A minibinder for an NtrC family response regulator

The starting design was an 83-residue minibinder that laid a four-stranded sheet against helices and loops of its target, a DNA-binding NtrC family response regulator from Rhodobacterales. Every structure and every effect on binding described here was predicted by computation, not measured.

Target sequence: MSNIKSILLVEDDPGVRAMIVDFLSPAAYKVTEVDSVSAALEELETDQSFDAVILDFWLGKEHAVSIVDSIRLHLIGTPVIMISGGNGKMDLEMTKAISDVSGAFVFLQKPFRKADLLDVVASAIG

Starting design: QPPRQLVIEKVKKYKKGDDSFFVFLLRYKDKNGKLDPDRYGFHVFRLKKNGSLEVVVDKNDWKNPEKYADDFDKKGLEVIKKL

Computed backbone of the complex, before any changes:
Amino acid sequence: MSNIKSILLVEDDPGVRAMIVDFLSPAAYKVTEVDSVSAALEELETDQSFDAVILDFWLGKEHAVSIVDSIRLHLIGTPVIMISGGNGKMDLEMTKAISDVSGAFVFLQKPFRKADLLDVVASAIG
Amino acid sequence: QPPRQLVIEKVKKYKKGDDSFFVFLLRYKDKNGKLDPDRYGFHVFRLKKNGSLEVVVDKNDWKNPEKYADDFDKKGLEVIKKL
């Protein structure tokens, strides 16, 4: 089976989003990009399936916990790769703890290298 | 305040209505890397459906640290029930 793996990328910063797409390009993934909580929730309600979701915990001023909850309801078993650099109200250790308790497959601290992203995506998809 | 390493001793997620609440029991390491036996943090964050975050509780109880450690689930629910 030569099925192309499909990734949902949820990231509001266009530079970070473009960088992630570029990092993933050698692996030939199909990447669907959304830049907001509402766009992500709409995408998750379609009949489209994903092999993994790359999700920024902070989408502007909004946290992504509702997106994780939606994935766990609608895309059972789909791994979530959470990424974050933190925000001013919550330190990164607490952000990671929230991500882990919410069921993320892995938490990847920004900044990260291309190899780190490729490794965690490959591990998530299995 | 000099940086102290916080240790997340417990964390638990609760749902109430459309909001998620995260209740933390924190310990702190001193400059020598040892856990302070007399200092706990008890923090509750409300992560609202609209994406905003609210700090509901930011409490340290130096006199009775075991009170929150032994009854963590009960104390978390008591706080959330009042909201």

On the binder's first strand, L6, I8 and V11 rested on target D91, E93 and V101, respectively, while K13 and K15 formed salt bridges with target D69. The second strand set F22, F24 and L26 against a nonpolar patch made of target V65, M94, A97, I98 and V101. On the third, F45 covered target M90 and M94, and L47 met target H63 and V65. The backbones of binder K48 and G51 hydrogen-bonded to that same histidine, and fourth-strand L53 lay against target W58 and M90.

The first variant changed F to S at position 22 and F to Y at positions 24 and 45. By the score it was far inferior to the starting design, which remained the running best. No reliable pose emerged. All three phenylalanines had faced nonpolar target side chains, so losing a ring and introducing hydroxyl groups may have spoiled the fit.

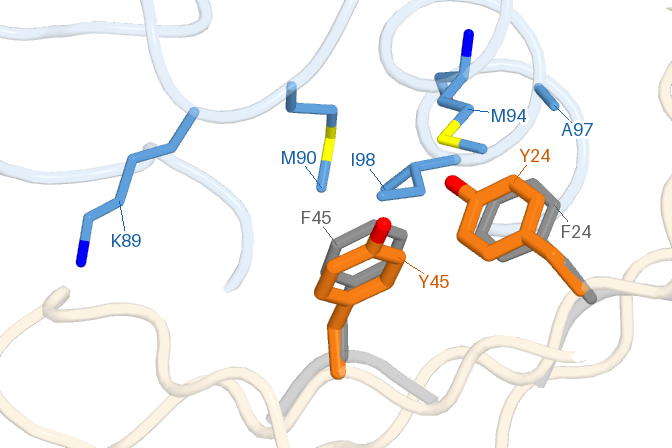
F24Y and F45Y are laid onto the earlier pose near target K89, M90, M94, A97 and I98, with old side chains gray, new ones orange and target residues blue. These views use one predicted model apiece and draw its polar contacts as dashes; the description keeps to bonds found in a majority of the models.

Mutating F to L at position 22, L to D at 47 and K to E at 48 gave a far inferior score. The binder could not be placed with confidence. Its L47 had touched target H63 and V65, where an aspartate would probably be costly to bury.

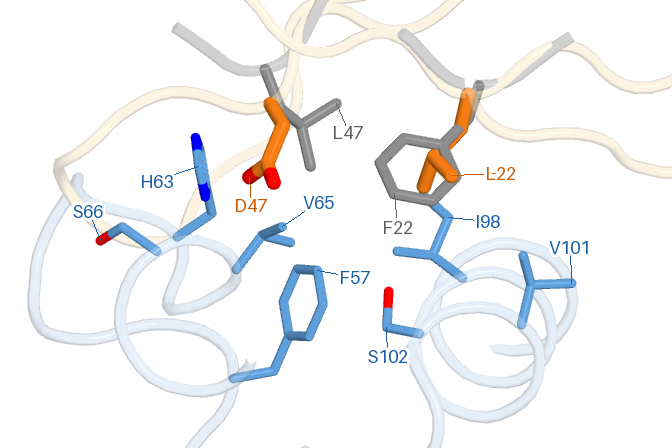
F22L and L47D are overlaid on the earlier pose beside target F57, H63, V65, S66, I98, V101 and S102.

A variant with K to E at position 13, F to L at 22 and S to R at 52 was also far inferior. Its pose was uncertain, but glutamate would be expected to repel target D69, the former partner of binder K13, and leucine offers less surface to target V65, I98 and V101.

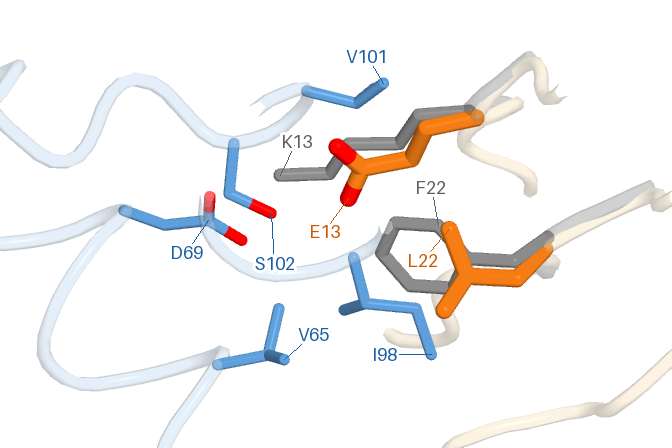
F22L and K13E appear on the earlier pose with target V65, D69, I98, V101 and S102.

Changing K to R at position 13 and L to V at 53 produced a variant superior by the score, and it became the running best. Arginine preserved the salt bridge to target D69. The shorter valine stayed on target W58 and traded M90 for H63. Valine generally suits a strand, but either mutation could have supplied the gain.

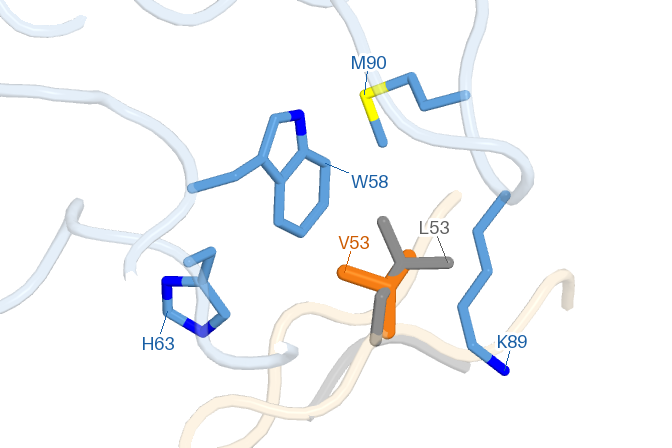
L53V is shown with target W58, H63, K89 and M90.

The single mutation I to V at position 8 proved superior and was carried forward. Isoleucine had touched only target E93, whereas valine also reached M94 and A97. Nearby, binder V11 shifted from target V101 to A97, which binder F24 released. The smaller side chain may have let the first strand settle closer to the target helix.

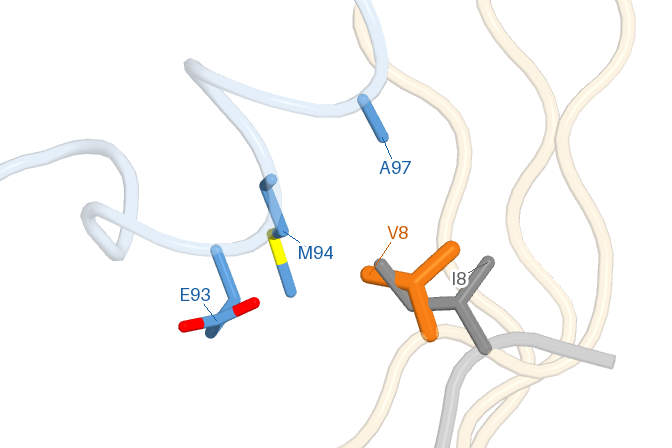
I8V is shown with target E93, M94 and A97.

With F to R at position 45, the score was inferior to that of the running best. The ring had covered target M90 and M94, but the binder now took a different pose, with arginine forming a salt bridge to target D100 and touching V101. The methionines were probably poor neighbors for a charge.

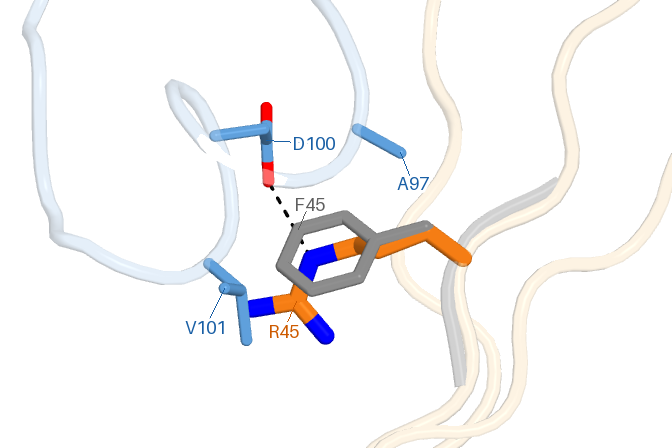
F45R appears near target A97, D100 and V101, with the old binder laid onto the new pose.

The next variant combined F to I at position 22, G to A at 51 and V to L at 53, and was far inferior by the score. Binder I22 held target I98 but lost V65 and V101. Binder A51 kept the backbone bond to target H63 and added contact with E62, while the restored leucine kept target W58 but lost H63. Reduced coverage at position 22 was a plausible cause, though not an isolated one.

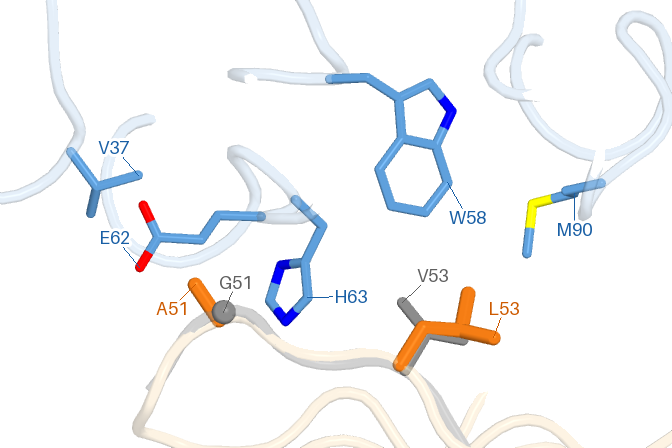
G51A and V53L are shown among target V37, W58, E62, H63 and M90.

Together, V to N at position 8, F to Y at 24 and G to D at 51 scored as greatly inferior. No dependable pose was found. Asparagine and tyrosine brought polar groups to sites that had faced target M94, and aspartate may have disturbed the backbone bond to target H63.

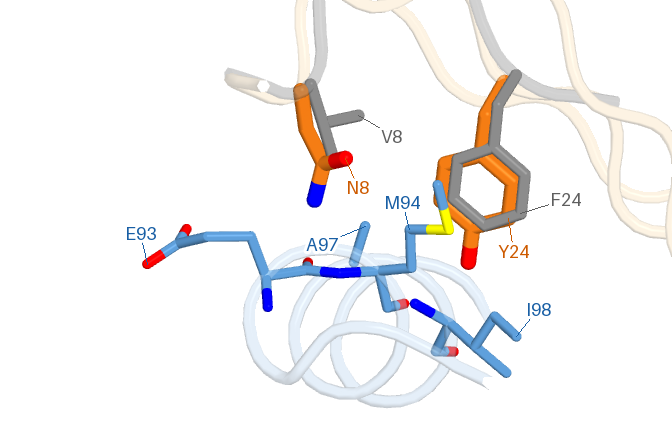
V8N and F24Y are placed on the earlier pose beside target E93, M94, A97 and I98.

Mutations of L to G at position 6 and F to R at 24 left the design far inferior. Glycine gave up the leucine's contacts with target D91 and M94. Arginine paired with target D91 and stayed on M94 but lost I98, and binder V8 and L26 came away from target M94. The new salt bridge apparently could not make up for the lost packing.

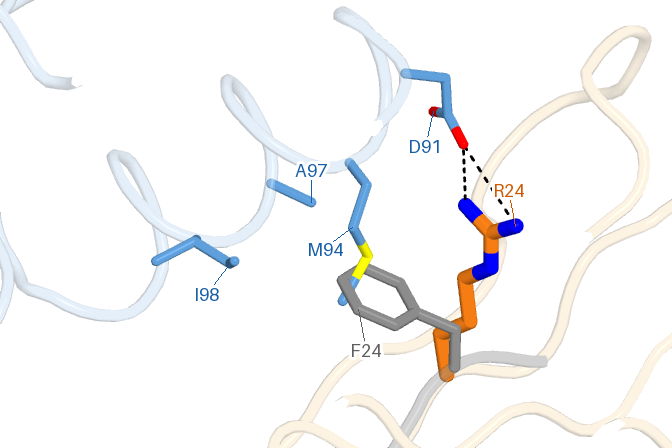
F24R is shown with target D91, M94, A97 and I98.

A variant carrying F to Y at position 45, N to D at 50 and D to K at 70 was superior by the score and became the running best. Tyrosine retained the ring's contacts with target M90 and M94. Binder position 50, in a loop, still only grazed target E62, and position 70, in a helix, had no lasting target contact. Binder V11 regained target V101, while binder V53 lost target H63. These contacts did not reveal which mutation helped.

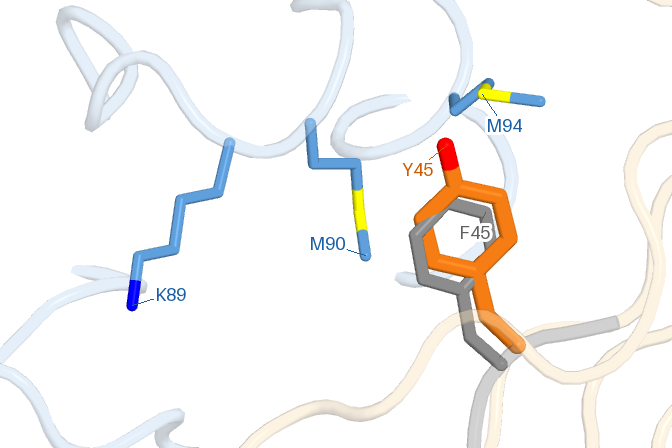
F45Y is shown with target K89, M90 and M94.

Changing V to K at position 55 left the score essentially level, and the mutation was not kept. Neither side chain at this fourth-strand site engaged the target steadily, which probably explains the tolerance.

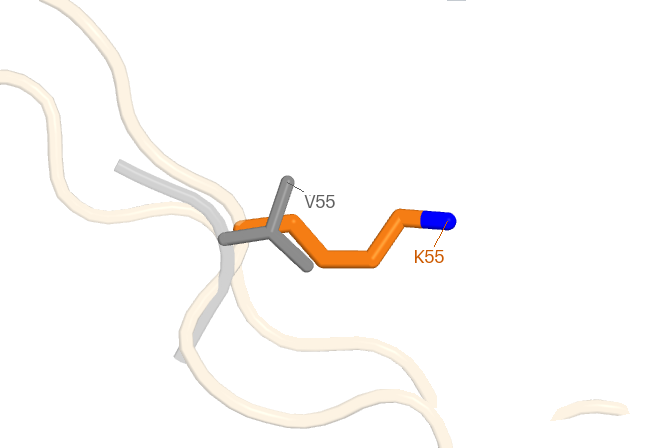
V55K is shown with no target residue near enough to draw.

The combination of L to Y at position 6, L to Q at 47 and V to E at 53 was far inferior. Tyrosine gained a hydrogen bond to target D91, and glutamine one to target H63. However, glutamine lost target V65 and I98, glutamate left target W58 for H63, and the backbone bonds from binder K48 and G51 disappeared. The new polar contacts seem to have been a poor exchange.

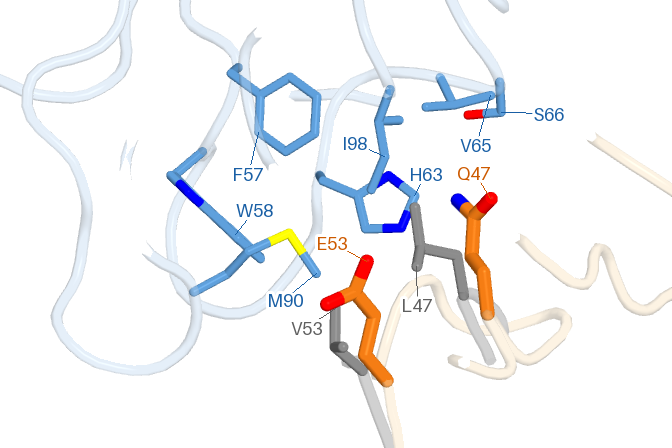
L47Q and V53E are shown among target F57, W58, H63, V65, S66, M90 and I98.

With L to F at position 6, S to N at 20 and Y to L at 68, the variant roughly tied the running best, which stood. Phenylalanine added target E93 to the contacts with D91 and M94. Binder N20 only brushed target V65 and D69, binder L68 made no steady contact, and binder L47 lost target V65.

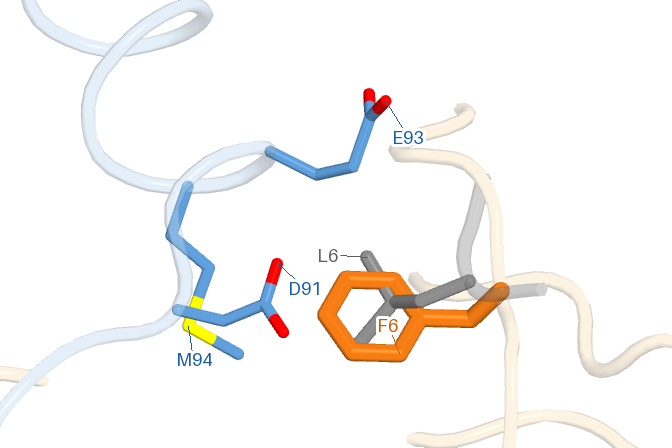
L6F is shown with target D91, E93 and M94.

Pairing L to F at position 6 with V to A at 11 was neither superior nor inferior, and the pair was not retained. The ring again reached target E93, while alanine nearly lost the valine's contacts with target A97 and V101.

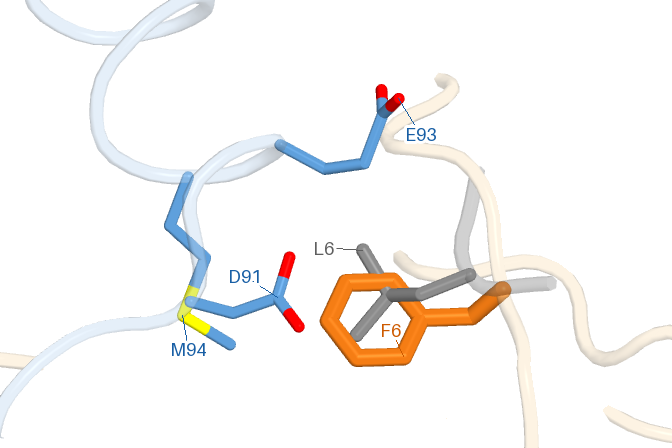
L6F appears beside target D91, E93 and M94.

On its own, V to A at position 11 scored about the same as the running best and did not replace it. Contact with target A97 and V101 again faded, and binder F22 lost target V101. That packing therefore seemed dispensable, and F6 in the preceding variant had probably not been masking a penalty.

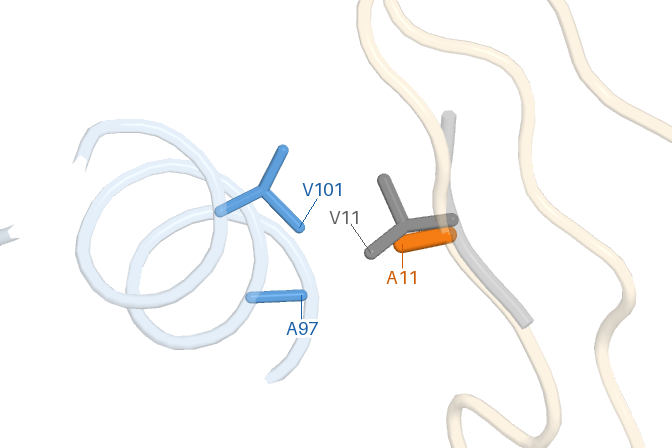
V11A is shown with target A97 and V101.

Mutating R to N at position 13, Y to V at 45 and S to L at 52 made the design far inferior by the score. Neutral asparagine lost the salt bridge to target D69, and valine scarcely reached target M90 and M94. Either loss may have outweighed the leucine's new contact with target K61.

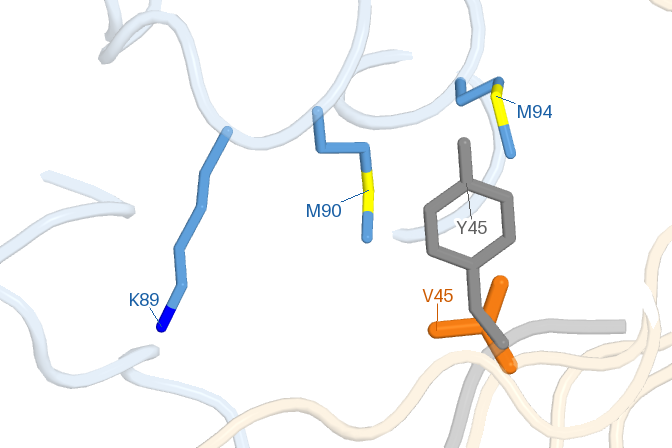
Y45V is shown with target K89, M90 and M94.

Another variant, with F to L at position 24, L to H at 47 and K to N at 48, was inferior by a wide margin. It yielded no trustworthy pose. Binder F24 and L47 had both rested on target I98, so a smaller residue and a more polar one may have covered that patch poorly.

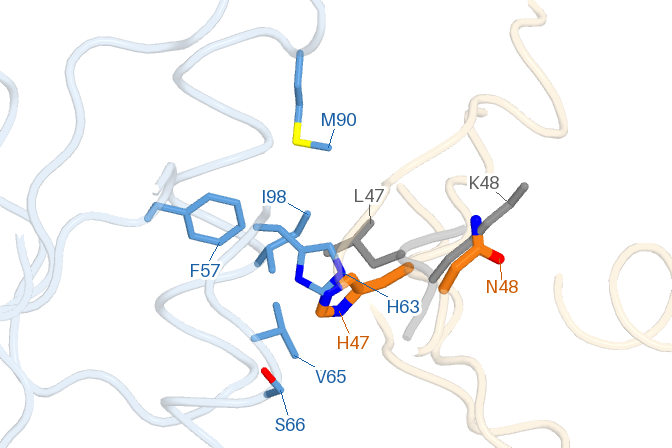
L47H and K48N are laid onto the earlier pose near target F57, H63, V65, S66, M90 and I98.

For V to D at position 11 with F to L at 22, the score was far inferior. Aspartate lost target A97 and placed a charge against nonpolar V101. Leucine kept target I98 but lost V65 and V101, and the first strand's contacts shifted. Both the charge and the missing ring could have contributed.

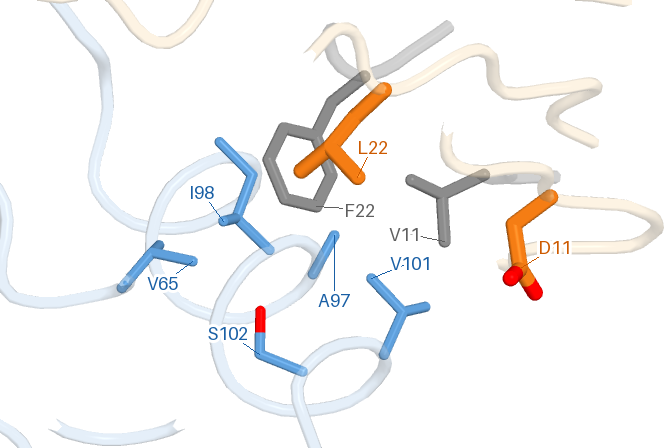
F22L and V11D are shown with target V65, A97, I98, V101 and S102.

The best design overall carried I8V, K13R, F45Y, N50D, L53V and D70K. It was far superior to the start by the score, and its interface was predicted with confidence.

Final design: QPPRQLVVEKVKRYKKGDDSFFVFLLRYKDKNGKLDPDRYGFHVYRLKKDGSVEVVVDKNDWKNPEKYAKDFDKKGLEVIKKL

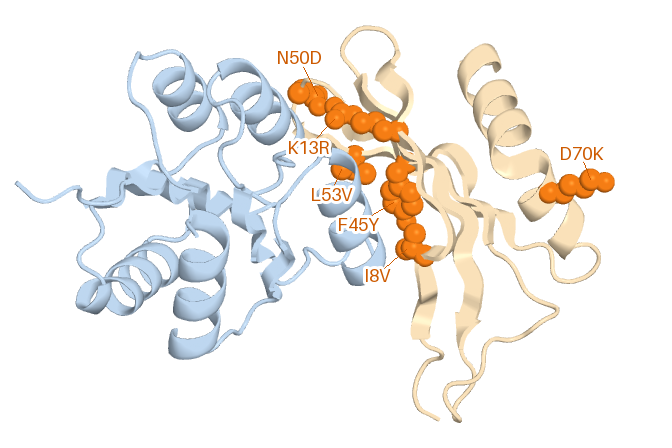
The whole final complex has the target in pale blue and the binder in pale orange, with side chains that differ from the start as orange spheres.

The predictions favor a sheet that covers target V65, M90, M94 and I98 with large, mostly nonpolar side chains: phenylalanine at binder positions 22 and 24, leucine at 47, and an aromatic ring at 45. Every variant that replaced F22, F24 or L47 was far inferior, although none changed one of them alone. Around this core, they favor valine over isoleucine at binder position 8, a positive residue at 13 facing target D69, and a nonpolar residue such as valine at 53 against target W58. They also favor keeping the backbone bonds from binder K48 and G51 to target H63.

The margins appear more forgiving, accepting phenylalanine at binder position 6, alanine at 11 and lysine at 55. The changes to avoid, as far as the predictions go, are shrinking the central rings, putting charges against the target's nonpolar patch, and giving up packing in exchange for a new hydrogen bond or salt bridge.